Substitutions in a Nanobody Directed at an SCP2 Domain

A lone phenylalanine was the only aromatic side chain at the binding site on the target, an SCP2 domain-containing protein from the TACK group. It lay on a strand beside a helical surface rich in charged residues. All structures and effects described here were computed, with each design judged at its modelled interface, and none was measured.

Target sequence: MNLSTTSSCLFLSEQWVRRMGTAIEKAKATDPEVKSLASEFSISVAYVISNIPKRLQQIYNSDRVAIYVELEEGVLKRFTAAKDIPKEKDPNFTVESGYGTAKSIFLGEMNLASAFVRRAFKVKPFTRIYANPSFSAKSLTTFNVLLKVMHKVETEFPE

Starting nanobody: QVQLVESGGGLVQPGGSLRLSCAASGFTSRIRLMGWYRQAPGKQRELVARFSRDGSTDYADSVKGRFTISGDNAKNTVYLQMNSLKPEDTAVYYCNAYEYRSDYGYDLRQYWGQGTQVTVSS

The predicted pose of the binder on its target:
């Protein structure tokens, strides 16, 4: 087996989400901040990203991709990429944006709180954000920690 | 098919100890995590402890210092040593396992045992 340590994977591809899941799992063993997420919090989020580049359009036969993330009591249960949100899932939040916003968030050029306040992405259902402020705050903290881990994985951004 | 078999539950006095075992069989892919959840009558199921294949552990705050989870990867078996038991530990204890199962990304499939009763009473 000869694996290139400098190989990157295509942003939002199936291989990319697989590497994200693996990286998060490994980080739980070695990173105290990630480990502290491990036992207590459950959330599911679908991120529907529109206006995706042609290379991704060809993969998904669609102008959009849905990223689905499911944490169950601190276990990363799913991190998947597909044309549509999984049919039998009812995520706590659905997030929507264009590709440019998604890329900016991943690159750390736009933080999640700023993106929400500036309406760079939409979060649905909007009323749930206010109905449980502590859940919403914990969700934000959790995904900020996950993003730090994800930044460490070498990623190719299609144009 | 996939089976998780628990053993070691029972009746014990406060301050006593029990050791639970859970043996896994029938998995076609690698088990990533095994652990224990518990459910007392009228309460929600809660995490007790988890054991990762890489040897790392995770515990609920209510059991830290009293319970120890360990595993034998060669036997696909996880153990929960429960010391200094209290009446509030009374519950059905369920073995749980996560199997890696996706060609479409990262996806864990979850399995549950039938449960074993632990009762802490005078």
């Amino acid at each position: 087996m000869n694996l290139s340590t400098t190989s990157s994977c295509l942003f939002l591809s199936e291989q990319w989400v697989r590497r994200m899941g693996t990286a998060i799992e490994k980080a739980k063993a070695t990173d105290p901040e990630v480990k502290s997420l491990a036992s207590e919090f459950s959330i599911s989020v679908a991120y529907v990203i529109s206006n995706i580049p042609k290379r991704l359009q060809q993969i998904y036969n669609s102008d959009r991709v849905a990223i689905y993330v499911e944490l169950e009591e601190g276990v990363l249960k799913r991190f998947t990429a597909a044309k549509d949100i999984p049919k039998e899932k009812d995520p706590n939040f659905t997030v929507e944006s264009g590709y440019g916003t998604a890329k900016s968030i991943f690159l750390g050029e736009m933080n999640l709180a700023s993106a929400f306040v500036r309406r760079a992405f939409k979060v649905k259902p909007f009323t749930r954000i206010y109905a449980n402020p502590s859940f919403s705050a914990k969700s934000l903290t959790t995904f900020n920690v996950l993003l730090k881990v994800m930044h460490k994985v070498e990623t190719e951004f299609p144009e | 098919q996939v089976q998780l078999v628990e053993s070691g539950g029972g009746l014990v006095q406060p301050g006593g100890s029990l050791r639970l075992s859970c043996a896994a069989s029938g998995f076609t892919s690698r088990i990533r995590l095994m652990g224990w959840y518990r459910q007392a009558p009228g309460k929600q199921r809660e995490l007790v402890a988890r054991f990762s294949r890489d040897g790392s552990t995770d515990y609920a705050d209510s059991v830290k210092g009293r319970f120890t989870i360990s595993g034998d990867n060669a036997k696909n078996t996880v153990y929960l040593q429960m010391n200094s038991l209290k009446p509030e530990d009374t519950a059905v204890y369920y073995c749980n396992a996560y199997e890696y199962r996706s060609d479409y990304g990262y996806d864990l499939r979850q399995y549950w045992g039938q449960g074993t009763q632990v009762t802490v009473s005078s």

Residues are numbered sequentially along each chain, without an antibody numbering scheme. Each round altered the reference, the best nanobody so far, and was compared with it.

Round 1. Gly105→Trp replaced a CDR3 glycine that grazed target Glu14, Val17, Arg18 and Phe79. The predicted effect was negative. The variant could not be placed with confidence, so its contacts were uncertain, but an indole ring may have been too large for a turn so close to the target.

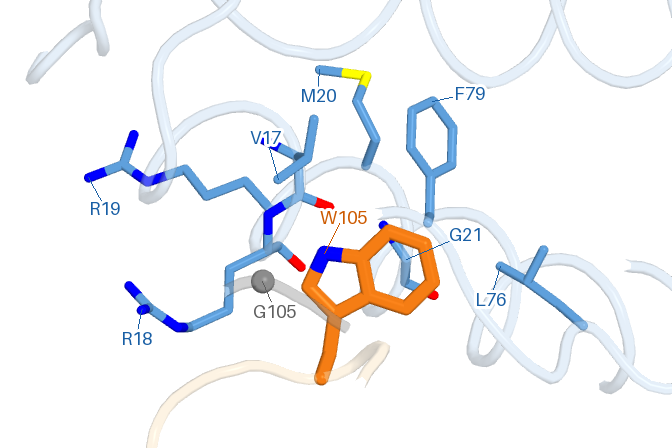
Gly105→Trp laid onto the reference pose near target Val17, Arg18 and Phe79, with the old side chain gray, the new one orange and target residues blue. Each close-up shows one of several predicted models, with close polar atoms joined by dashes; only those that persist from model to model count as bonds in the text.

Round 2. Ser102→Pro changed a CDR3 residue that lightly touched target Arg18. The calculation favored it, and the variant became the reference. The proline backbone hydrogen-bonded to Arg18, and the backbone of nanobody Gly105 gained a bond to target Glu14. Proline restricts backbone rotation and probably held the loop in a shape suited to these bonds.

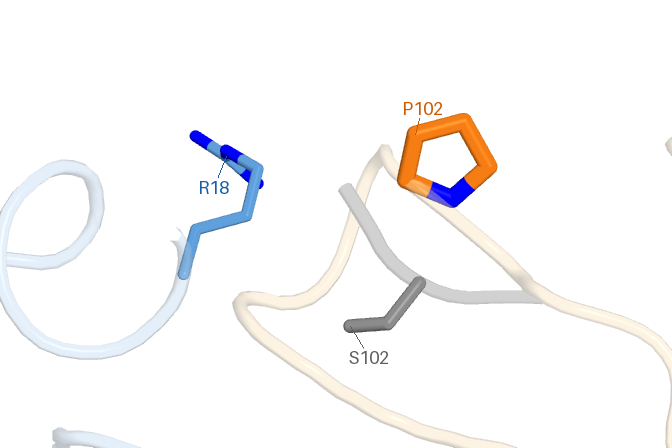
Ser102→Pro beside target Arg18.

Round 3. Tyr98→Val and Gly105→Thr were made together in CDR3. The tyrosine had hydrogen-bonded to target Glu72 and rested on Val75 and Lys77, while the glycine backbone had bonded to Glu14. The pair was strongly disfavored, and no reliable pose emerged. Lost packing at 98 or crowding at 105 could have been responsible.

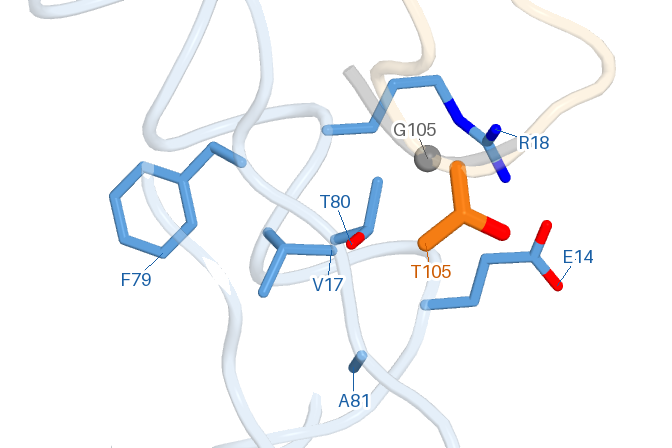
Gly105→Thr laid onto the reference pose near target Glu14, Val17 and Arg18.

Round 4. Pro102→Trp exchanged the proline whose backbone bonded to target Arg18. Its predicted effect was negative. Tryptophan lay against Arg18, and nanobody Tyr100 gained packing and a hydrogen bond with target Glu25, but the backbone bonds from positions 102 and 105 disappeared. Loop geometry apparently mattered more here than added surface.

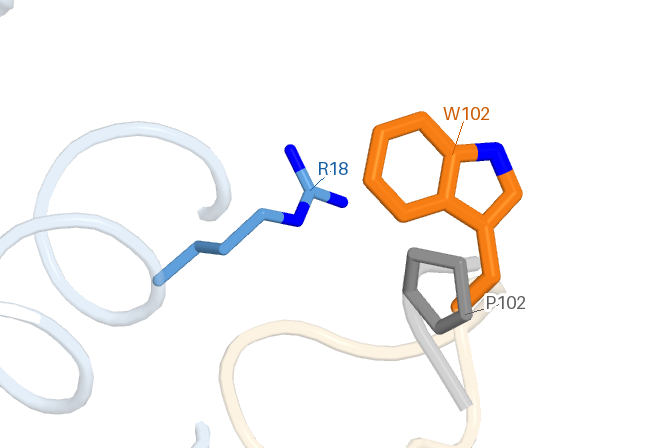
Pro102→Trp beside target Arg18.

Round 5. Tyr104→Phe and Leu108→Thr both fell in CDR3. The tyrosine had brushed target Glu14 and Thr80; the leucine had packed against target Lys77 and shared a backbone hydrogen bond with it. A large negative effect was predicted, with no dependable pose. Shortening the leucine may have unsettled the strand pairing, although neither substitution was tested alone.

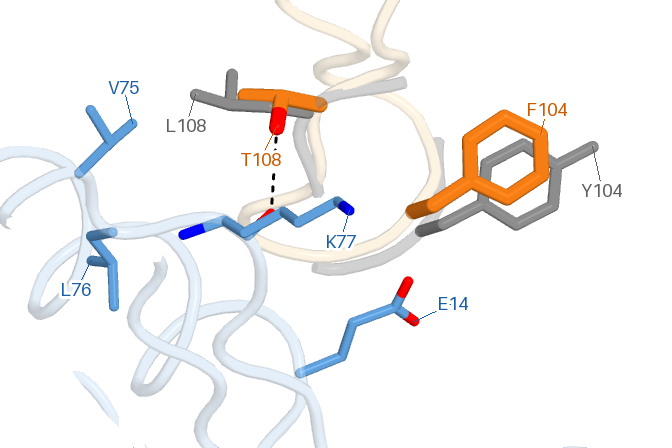
Leu108→Thr and Tyr104→Phe with target Glu14, Val75, Leu76 and Lys77.

Round 6. Tyr100→Leu replaced a CDR3 ring that made only glancing contact with target Arg18. The predicted effect was positive, and this design became the reference. Leucine packed against Arg18, which also bonded to the backbones of nanobody Arg101 and Gly105, while CDR2 Ser56 reached target Ala29. The compact side chain plausibly suited the arginine's hydrocarbon stem. The gain came although nanobody Arg32 lost its packing and salt bridge with target Glu25, and Tyr98 its bond to Glu72.

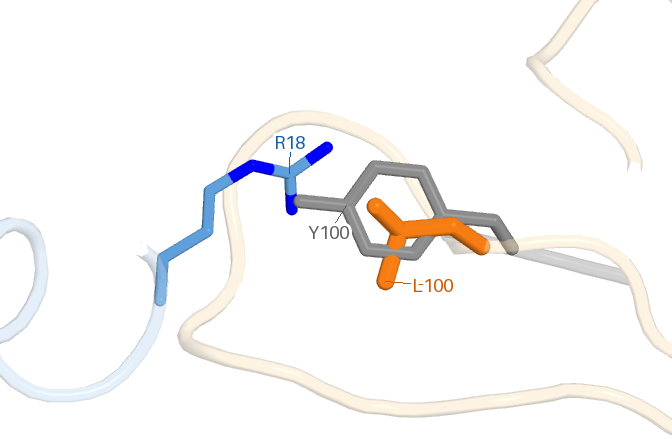
Tyr100→Leu beside target Arg18.

Round 7. Tyr98→Met and Tyr106→Arg removed two CDR3 rings. The first had covered target Val75 and Lys77; the second had lain against Gly21, Thr22, Glu25, Leu76 and Phe79, pairing its backbone with Phe79. The calculation heavily disfavored the combination and left the pose unresolved. A charged arginine seemed ill suited to the largely uncharged hollow around position 106, but the methionine may also have contributed.

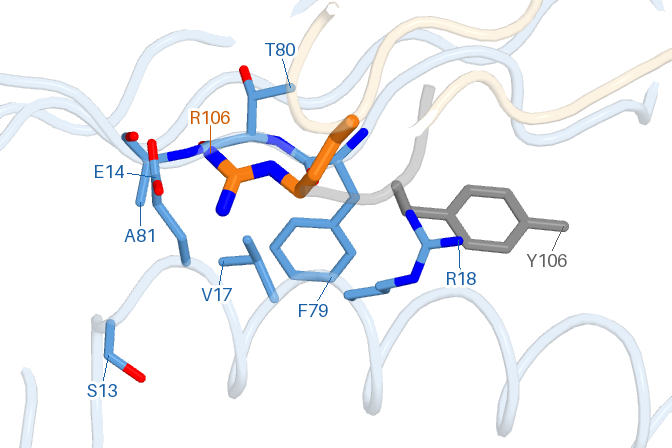
Tyr106→Arg laid onto the reference pose near target Val17, Arg18 and Phe79.

Round 8. Tyr98→Asn changed only the ring covering target Val75 and Lys77. This substitution was disfavored. Asparagine hydrogen-bonded to Lys77 but gave up the packing. Nanobody Arg32 recovered its salt bridge with target Glu25, while Arg50 came near the like charge of target Lys28. A small amide was probably a poor replacement for a broad nonpolar face.

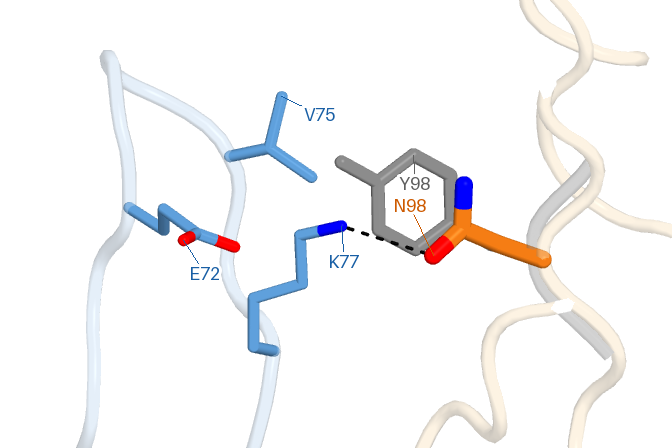
Tyr98→Asn with target Glu72, Val75 and Lys77.

Round 9. Asp54→Ser altered a CDR2 residue resting against target Lys26. The predicted effect was neutral, and the reference was retained. Serine kept that contact and added a hydrogen bond to target Glu25, suggesting that a negative charge was not essential here.

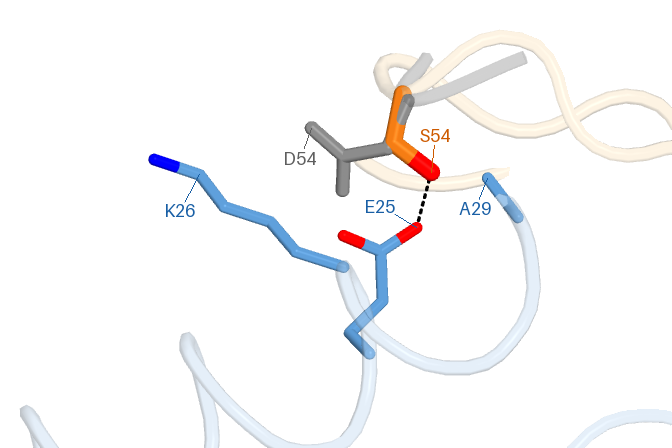
Asp54→Ser with target Glu25, Lys26 and Ala29.

Round 10. Arg30→Ile and Leu33→Ile were combined in CDR1. The arginine had no consistent target contact, and the leucine lay against target Val75. The calculation favored the pair, which was carried forward in a new reference. Ile30 likewise made no consistent contact, and Ile33 still packed on Val75. The contacts thus did not explain the gain, and neither substitution could be credited alone.

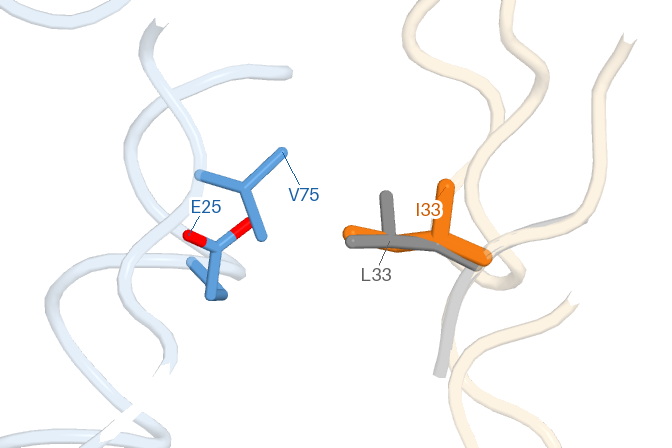
Leu33→Ile with target Glu25 and Val75.

Round 11. Ile33→Lys put a charge in place of the CDR1 side chain touching target Val75. The predicted effect was negative. Lysine kept that contact and formed a salt bridge with target Glu25, but also approached the positive Lys28. Nanobody Arg50 lost its hold on target Glu73 and Val75, and Ser56 left Lys28. Repulsion and disturbance of CDR2 probably outweighed the new ion pair.

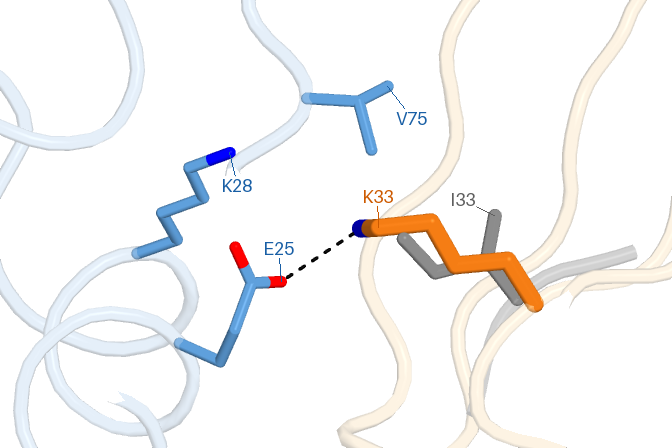
Ile33→Lys with target Glu25, Lys28 and Val75.

Round 12. Arg32→Leu in CDR1 accompanied Tyr104→Gly in CDR3. The arginine had only skimmed target Glu25 and Lys26, and the tyrosine had no persistent contact. The result was strongly disfavored, with no trustworthy pose. Such sparse contacts offered no explanation, though either residue might have supported the conformation of its loop.

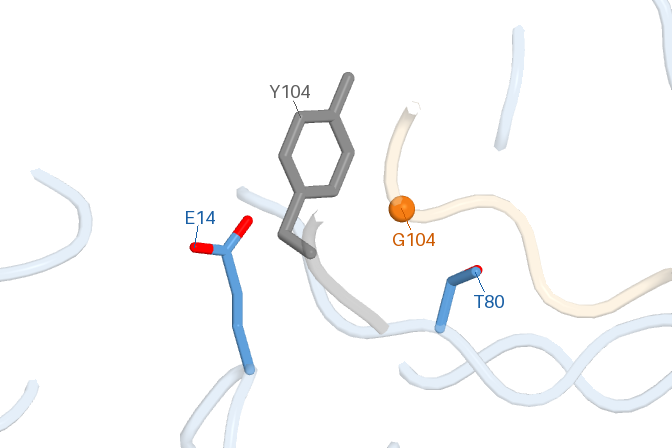
Tyr104→Gly laid onto the reference pose near target Glu14 and Thr80.

Round 13. Gly105→Leu added a side chain where the CDR3 backbone bonded to target Arg18. The calculation disfavored it. Leucine preserved the bond and packed against target Glu14 and Thr80, but neighboring Tyr106 lost contact with target Glu25. As with tryptophan, bulk here may have interfered with the seating of the loop.

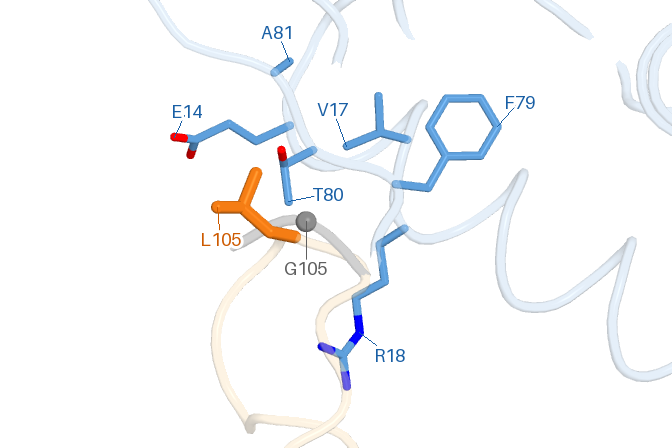
Gly105→Leu with target Glu14, Arg18 and Thr80.

Round 14. Gln110→Asp changed a CDR3 residue marginally touching target Glu72 and Lys77. The predicted effect was negligible, so the reference stood. Aspartate merely brushed Lys77 and formed no salt bridge, as might be expected at the rim of the interface.

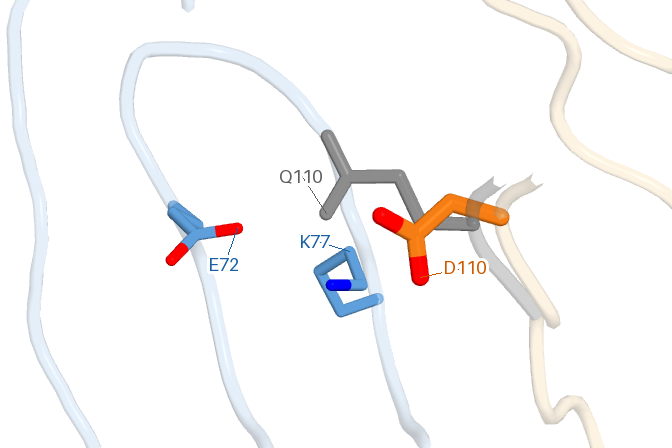
Gln110→Asp with target Glu72 and Lys77.

Round 15. Asp54→Phe in CDR2 was paired with Leu100→Tyr in CDR3; the old residues had packed against target Lys26 and Arg18, respectively. The calculation showed no clear preference, and the reference was kept. Phenylalanine covered target Glu25 and Lys26, whereas tyrosine scarcely reached Arg18. Nanobody Pro102 replaced Arg101 and Gly105 in bonding to Arg18, and Tyr106 lost contact with Glu25. Given round 6, a gain at 54 may have offset a loss at 100, but this was not tested separately.

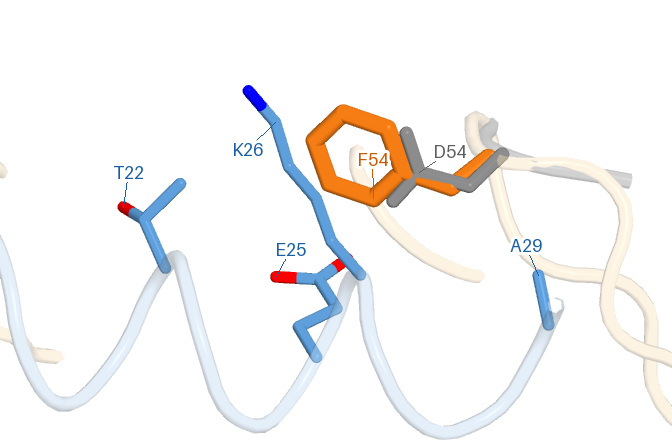
Asp54→Phe with target Thr22, Glu25, Lys26 and Ala29.

Round 16. Ser52→Tyr enlarged a CDR2 residue with no lasting target contact. A negative effect was predicted. The ring packed on target Lys28, and nanobody Asp58 and Arg32 formed salt bridges with Lys28 and Glu25, respectively. However, Asp54, Ser56 and Tyr106 lost their respective contacts with target Lys26, Lys28 and Glu25. The ring seemed to have shifted the nanobody along the helix.

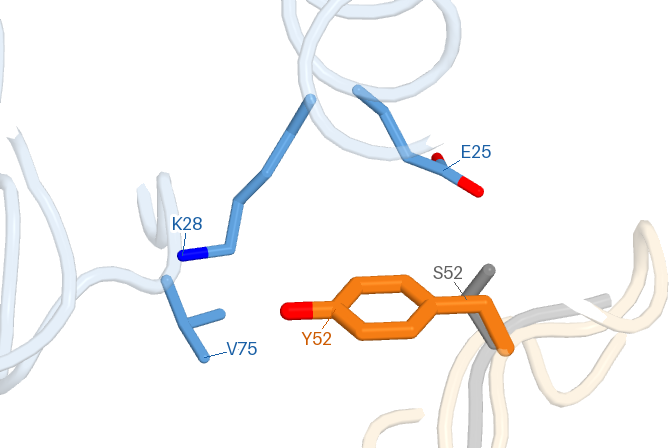
Ser52→Tyr with target Glu25, Lys28 and Val75.

Round 17. Leu108→Trp replaced the CDR3 residue that met target Lys77 through both backbone and side chain. It was strongly disfavored by the calculation, and the pose was uncertain. Tryptophan may have been too bulky to let the two backbones pair. Together with the less conclusive threonine variant, this suggested a need for a fit close to leucine's.

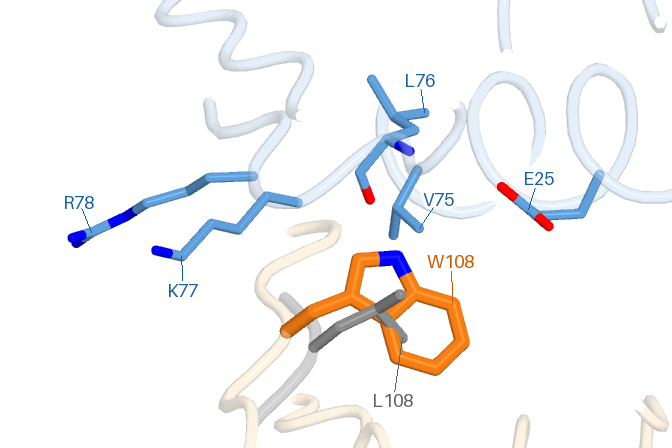
Leu108→Trp laid onto the reference pose near target Val75, Leu76, Lys77 and Arg78.

The best design was the reference from round 10, carrying Arg30→Ile, Leu33→Ile, Tyr100→Leu and Ser102→Pro. The calculation strongly favored it over the starting nanobody and modelled its interface with confidence.

Final nanobody: QVQLVESGGGLVQPGGSLRLSCAASGFTSIIRIMGWYRQAPGKQRELVARFSRDGSTDYADSVKGRFTISGDNAKNTVYLQMNSLKPEDTAVYYCNAYELRPDYGYDLRQYWGQGTQVTVSS

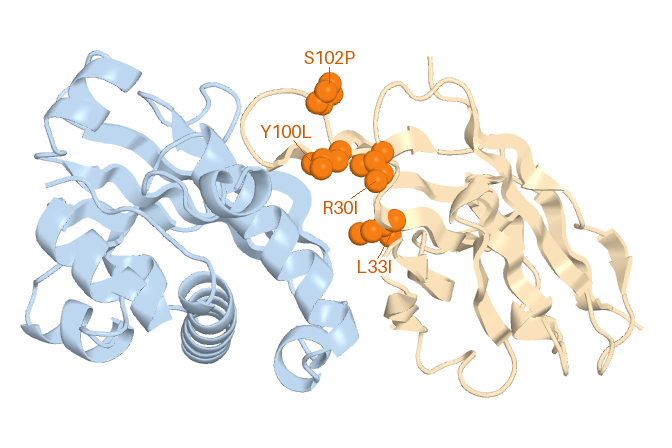
The final complex, with the target pale blue, the nanobody pale orange and side chains differing from the start as orange spheres.

For this target, the predictions favored a CDR3 paired with the strand, through backbone bonds from nanobody Tyr106 to target Phe79 and from Leu108 to Lys77. Tyr106 lay between helix and strand, and Asp107 formed a salt bridge with target Arg78, although neither was varied alone. Around target Arg18, the preferred loop had an aliphatic leucine at 100, a rigid proline at 102 and glycine at 105. Target Val75 was best covered by an aromatic ring at 98 and an uncharged aliphatic residue at 33, alongside nanobody Arg50. Positions 54 and 110 appeared tolerant.

The predictions argued against bulky substitutions at nanobody positions 52, 102, 105 and 108, a small polar residue at 98, and a positive charge at 33. Despite the site's many charges, new salt bridges to target Glu25 or Lys28 brought no net predicted gain in designs that gave up existing packing.